The target is YwnH, a putative phosphinothricin acetyltransferase from Rhodobacterales. The site is a patch of helix, strand and loop, where aromatic side chains lie among acidic ones. The binder is an 82-residue miniprotein.

Target sequence: MSKLSIRPGASADIRQVADLLNEIIAAGGTTALTEPMTRDALEGWLFDNADRSTWHVAIDDTGEMLGFQWIGIWPELPPEACDIGTFVKTGRSGLGIGSALFEATKQAAIDLGYDWINANIRADNSGGLAYYQSRGFRDWGQLDNIELADGTKVNKTLKRYDLKD

Starting binder: MEKVVTQKEFFKVLKELKKKKLDPFTKKMIYYSFKREIKNGKLKNKEFPLAGFRAIILDPKKGKFKLVDLENGKSVEFKLKD

A model of the two together, with the target as the first chain:
């Protein structure tokens, strides 16, 4: 019987973060990233602004990372909102991993004092759209003709989860 | 004093290169790639790549750089803050 552990991410997790994220990037069609990311850049991202940001990892009973989820500040959002990123291993996805991550993330967003969580999702990422909707996120906006690093253009759906009320 | 760049300041540089339509997560990752290249202090080369861009080191002591968009050839010079 497989067991799932959710916990805050640590420096030792960065290798598996890089492997997982770069696997998702190579598969394409979900994340907006089109270029592989280095461990150093990912470490910079995940540990920056620790007083307003946090991340959790989903680890199975063999020690394999099945997903991670980050929240933190985003300069183009008001200060009462955080941005979210969700990354689940391809072929291992299901509402179970992402649901468990979001319960930890939701509590962390409350503890950090945010009022709501923003999700910025490729409009052609049907799995991601369904995931955030299933978590209770609601649409609040749309962005058209957003450029990816490889020159590809996509539309984005903006969803939000309200933590207050 | 160490030279620093904030996300907000770096995003202004990308906007000047007419990259305001660039995906937010992509901008964040370019920023952290740039920041790590600077922190690692490996100024052995005069330039380094950043996903779709090339960063050119103009004056490492003054923290002056040039960012070149590889798609359209436009460039912007910028300076890191103290």
């Amino acid at each position: 019987m497989s067991k799932l552990s959710i916990r805050p991410g640590a420096s030792a997790d960065i290798r598996q973060v890089a492997d997982l994220l770069n696997e998702i990037i190579a598969a394409g069609g979900t994340t907006a990233l089109t270029e592989p990311m280095t461990r150093d850049a990912l470490e910079g991202w995940l540990f920056d602004n620790a007083d307003r940001s946090t991340w959790h990892v989903a680890i199975d009973d063999t020690g394999e990372m099945l997903g991670f989820q980050w929240i933190g500040i985003w300069p183009e959002l008001p200060p009462e909102a955080c941005d979210i990123g969700t990354f689940v291993k391809t072929g291992r996805s299901g509402l179970g991993i992402g649901s468990a991550l979001f319960e930890a993330t939701k509590q962390a967003a409350i503890d950090l004092g945010y009022d709501w969580i923003n999700a910025n999702i490729r409009a052609d990422n049907s799995g991601g759209l369904a995931y955030y909707q299933s978590r209770g996120f609601r649409d609040w906006g749309q962005l058209d003709n957003i450029e990816l690093a490889d020159g590809t253009k996509v539309n984005k759906t903006l969803k939000r989860y309200d933590l207050k009320d | 004093m160490e030279k620093v760049v904030t996300q907000k300041e770096f995003f202004k540089v990308l906007k000047e290169l007419k990259k305001k339509k660039l995906d937010p997560f992509t901008k964040k990752m370019i920023y952290y790639s740039f920041k790590r290249e600077i922190k690692n202090g490996k100024l052995k080369n005069k330039e380094f790549p950043l996903a779709g861009f090339r960063a050119i080191i103009l004056d490492p002591k003054k923290g002056k750089f040039k960012l070149v968009d590889l798609e359209n050839g436009k460039s912007v010079e910028f300076k890191l803050k103290d």

All structures and binding outcomes here are computational predictions, and none has been measured. Each variant is built on the current lead, the best design so far, and compared with it. Mutations are always in the binder, and the residues they contact are the target's.

## Variant 1

What does F25T+N40K do? Binder F25, on the second helix, packs against target L33, W45 and F87, while N40 hydrogen-bonds to target D40.

The pair is predicted to destabilize the complex, so the starting design remains the lead. K40 makes a salt bridge with D40, but T25 reaches only L33. Threonine is probably too small for this hydrophobic patch.

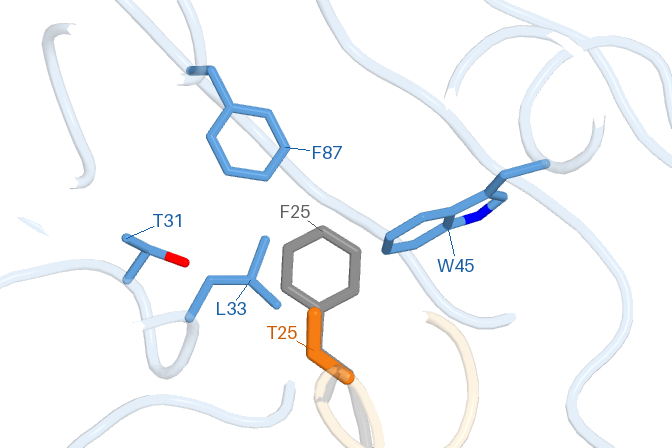
F25T is shown near target L33, W45 and F87, with the old side chain gray, the new one orange and target residues blue. Each close-up shows one of several predicted models, with close polar atoms joined by dashes; the text follows the consensus of the predictions, so the two can differ.

## Variant 2

How does Q7F+K35N fare? Q7, on the binder's first helix, rests on target P75, and K35, on the second, forms a salt bridge with target D48.

This variant is predicted to destabilize the complex greatly and is dropped. Its pose is too uncertain to read contacts from. Neutral asparagine cannot keep the salt bridge, which may be part of the cost.

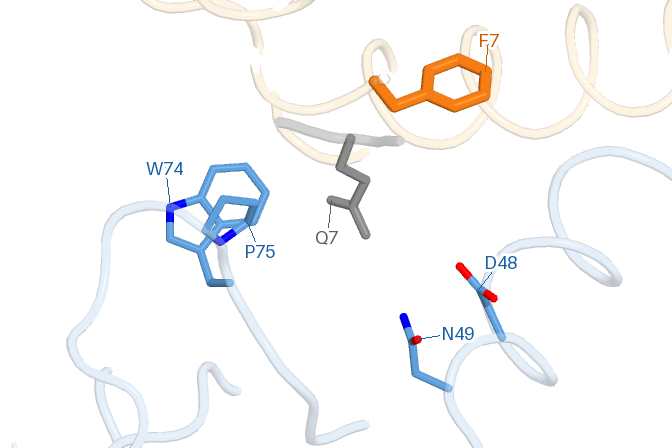
Q7F is shown near target W74 and P75, with the variant laid onto the earlier design's pose.

## Variant 3

What follows from K19M+P24E? The binder's loop residue K19 pairs with target E147, and P24, at the start of the second helix, touches target W74.

The prediction is a less stable complex, and the lead stays. M19 has no lasting contact, though binder K20 takes over the pairing with E147. E24 keeps W74 and hydrogen-bonds to N120, but its negative charge sits near target D83, a likely source of repulsion.

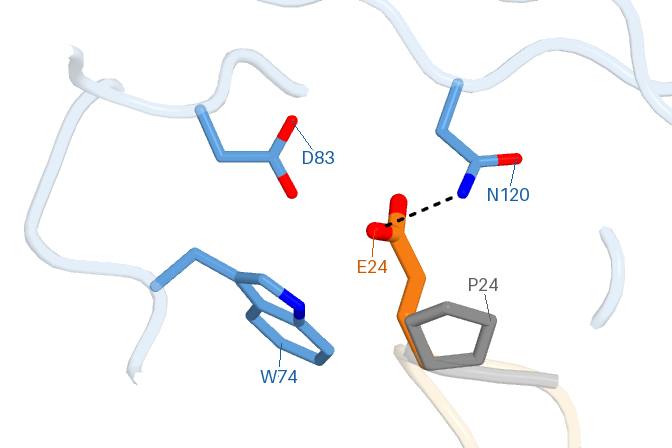
P24E is shown with target W74, D83 and N120.

## Variant 4

And L22R+P24Y? Binder L22 lies in the loop against target E147, while P24 meets target W74.

A large destabilization is predicted, so neither mutation is kept. No reliable pose emerges. Tyrosine may be too bulky here, or arginine may disturb the loop, but no contacts are available to decide.

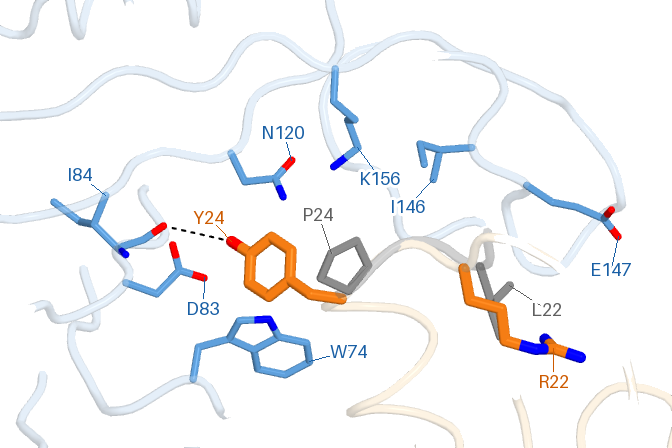
P24Y+L22R is shown with target W74, D83, N120 and E147.

## Variant 5

What happens with K27E+Y32F? On the binder's second helix, K27 touches target W74 and pairs with E76. Y32 lies across target A41, G44, W45 and D48, hydrogen-bonding to the last.

These mutations are predicted to destabilize the complex and are discarded. E27 holds no steady contact, and F32 keeps the packing but lacks the hydroxyl for the hydrogen bond. Both give up an acidic partner, which probably explains the loss.

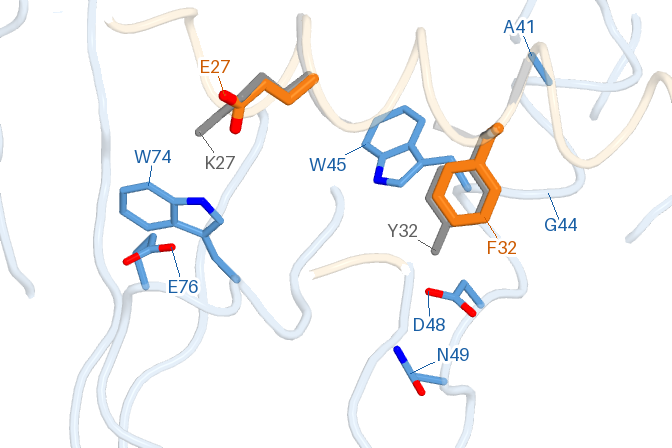
Y32F+K27E is shown with target W45, D48, W74 and E76.

## Variant 6

How does the complex respond to K21E+P24V? Binder K21, in the loop, hydrogen-bonds to the backbones of target D144 and E147, and P24 touches target W74.

The variant is predicted to stabilize the complex and becomes the current lead. V24 reaches N120 as well as W74. E21 loses the D144 bond and sits near the like-charged E76, but keeps the backbone bond to E147 and packs on I146. Binder K20 also pairs with E147. Valine may fit well by adding contact without charge, though the two mutations cannot be separated.

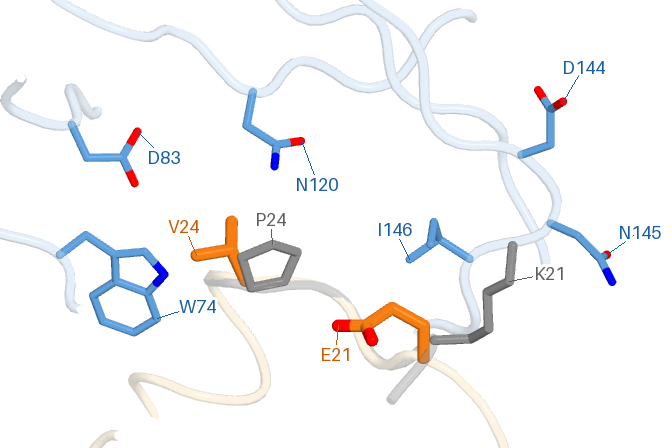
K21E+P24V is shown with target W74, N120, D144 and I146.

## Variant 7

What about K15R+K18R, both on the binder's first helix? K15 has no regular partner, and K18 only grazes target E147.

Together they are predicted to destabilize the complex, leaving the lead unchanged. R15 gains a salt bridge with E76 and R18 one with E147, so the contacts do not explain the result.

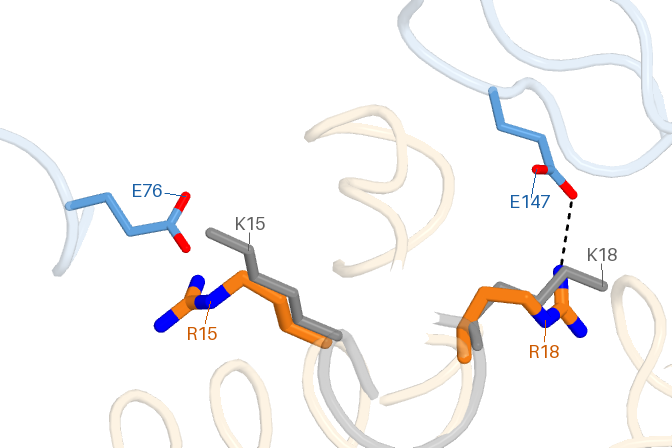
K18R+K15R is shown with target E76 and E147.

## Variant 8

Where does F25M+L50S lead? In the current lead, binder F25 packs against target L33 and W45, while L50, on a strand, brushes target E35.

The complex is predicted to be destabilized, and the variant is set aside. M25 keeps both partners, and S50 hydrogen-bonds to E35 and touches A149. However, the backbone hydrogen bonds from binder E21 to target E147 and from binder A51 to target E35 disappear. Losing leucine may loosen the binder's own packing.

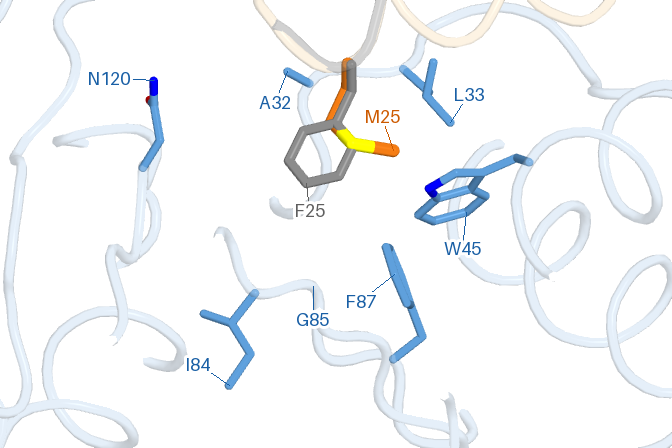
F25M is shown with target L33, W45 and F87.

## Variant 9

What is the effect of K28M+E71K? Binder K28, on the second helix, lies against target W45, W70 and W74 and pairs with D83. The binder's loop residue E71 sits near the like-charged target E147.

Destabilization is predicted, so the lead holds. K71 hydrogen-bonds to the backbone of D150, and M28 keeps the tryptophan contacts but loses the salt bridge. Lysine probably suits position 28 because it combines a hydrocarbon stem with a charged tip.

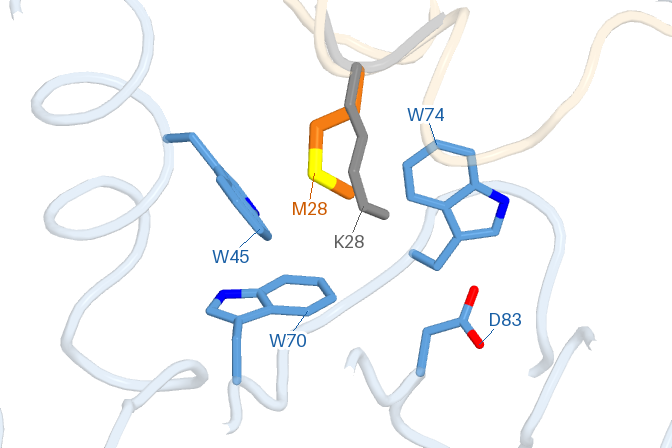
K28M is shown with target W45, W70, W74 and D83.

## Variant 10

What comes of S33T+R54K? Binder S33, on the second helix, just reaches target A41, and R54, on a strand, has no steady target contact.

The pair is predicted to destabilize the complex strongly and is not kept. T33 still only grazes A41, and K54 finds no partner. Binder M29 loses target E35, but the contacts offer little explanation for so large an effect.

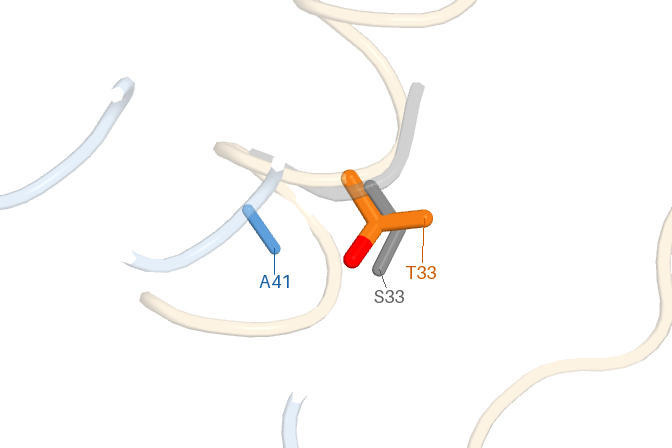
S33T is shown with target A41.

## Variant 11

How does V24P+K28Y compare? Binder V24 touches target W74 and N120, and K28 joins the tryptophan cluster to a salt bridge with target D83.

The complex is predicted to be much less stable, and the lead is retained. P24 loses N120. Y28 keeps the tryptophans and hydrogen-bonds to the backbone of I73, but cannot form the salt bridge. As in variant 9, the missing charge is a plausible cost, here perhaps compounded by the return to proline.

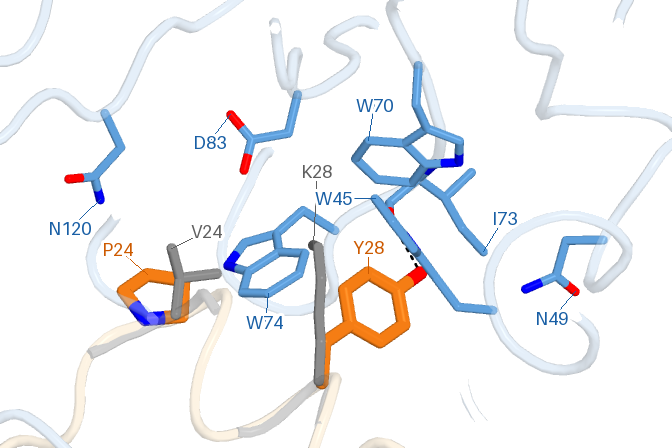
K28Y+V24P is shown with target W45, W70, I73, W74, D83 and N120.

## Variant 12

What does K18R+F25M bring? Binder K18 lies at the edge of target E147, and F25 rests on target L33 and W45.

This combination is predicted to stabilize the complex and becomes the current lead. R18 forms a salt bridge with E147, probably helped by arginine's reach, while flexible M25 keeps the hydrophobic contacts. Binder K27 also regains target W74. Each mutation has appeared with another partner, which suggests that K15R and L50S were the liabilities in variants 7 and 8.

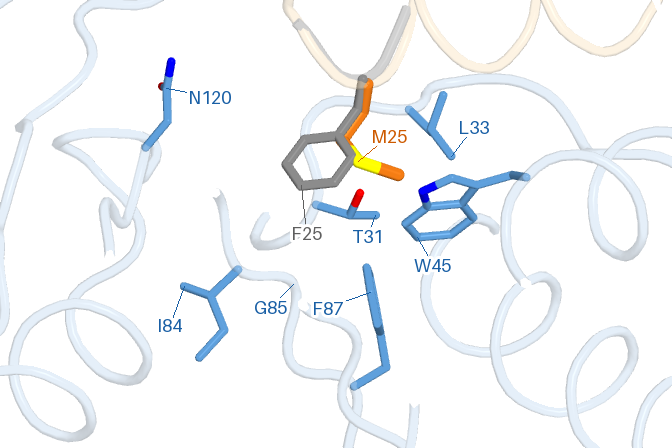
F25M is shown with target L33, W45, F87 and N120.

## Variant 13

What happens to the first helix with Q7F+F11L? Binder Q7 touches target P75, and F11 touches both W74 and P75.

Predicted stability is about unchanged, so the lead stays. F7 covers W74 and P75, and L11 touches those and E76. This edge seems to accept different hydrophobic arrangements. Tolerance of F7 here also points to K35N as the likelier problem in variant 2.

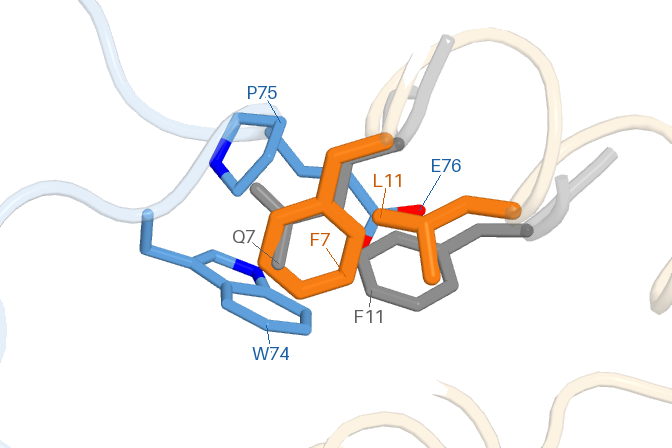
F11L+Q7F is shown with target W74, P75 and E76.

## Variant 14

And S33T+R36M, on the second helix? Binder S33 grazes target A41. R36 packs against target D40, E43 and G44, with salt bridges to both acids and a hydrogen bond to the D40 backbone.

The mutations are predicted to stabilize the complex, and both pass into the lead. T33 still barely reaches A41, and M36 keeps only the packing on D40 and G44. The contacts do not explain the gain, though exposed salt bridges often contribute little because water competes for the charges. The result casts suspicion on R54K in variant 10.

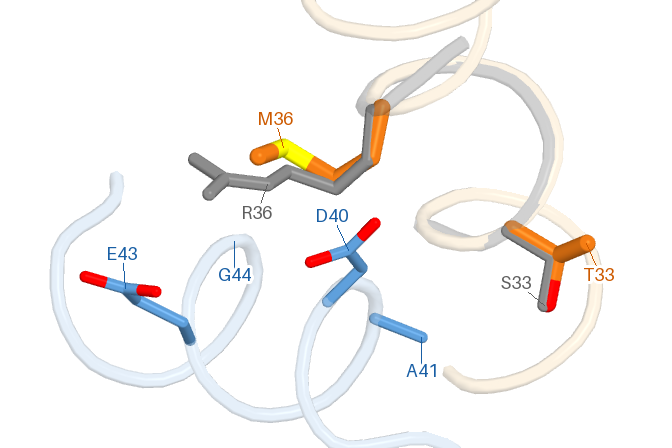
R36M+S33T is shown with target D40, A41, E43 and G44.

## Variant 15

What does K8V+V24Q change? Binder K8, on the first helix, rests on target P75, and V24 contacts target W74 and N120.

No real change in stability is predicted, and the lead stands. V8 keeps P75. Q24 hydrogen-bonds to W74, D83 and N120, while binder K28 loses target W70. The new bonds may only repay the cost of taking a polar group out of water.

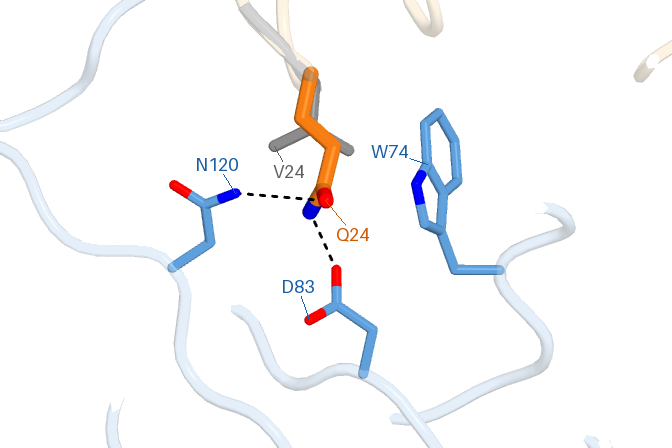
V24Q is shown with target W74, D83 and N120.

## What the predictions favor

The best design is variant 14, carrying K18R+K21E+P24V+F25M+S33T+R36M. It has a confidently modelled interface and is predicted to form a far more stable complex than the starting binder.

Final binder: MEKVVTQKEFFKVLKELRKKELDVMTKKMIYYTFKMEIKNGKLKNKEFPLAGFRAIILDPKKGKFKLVDLENGKSVEFKLKD

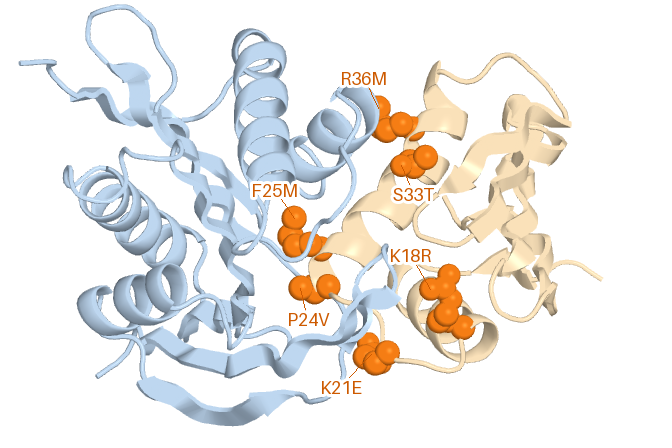
The final complex is shown with the target pale blue, the binder pale orange and the side chains that differ from the start as orange spheres.

The binder's second helix carries most of the interface. The predictions favor a modest, uncharged side chain such as valine or glutamine at binder position 24, and a sizeable hydrophobic one at 25 against target L33 and W45. They favor lysines at 27, 28 and 35, facing target E76, D83 and D48, and tyrosine at 32 for both packing and a hydrogen bond. Methionine suits 36, beside target D40 and G44.

Before that helix, binder R18 and K20 pair with target E147, while binder E21 and D23 hydrogen-bond to its backbone. Binder positions 7, 8 and 11, around target P75, are more permissive.

Since every mutation came paired, the cautions are inferences. The predictions argue against acidic or bulky residues at binder position 24, a small polar one at 25, and loss of the positive charges at 27, 28 and 35. They also discourage changing binder K15, L50 or R54, even though these hardly touch the target.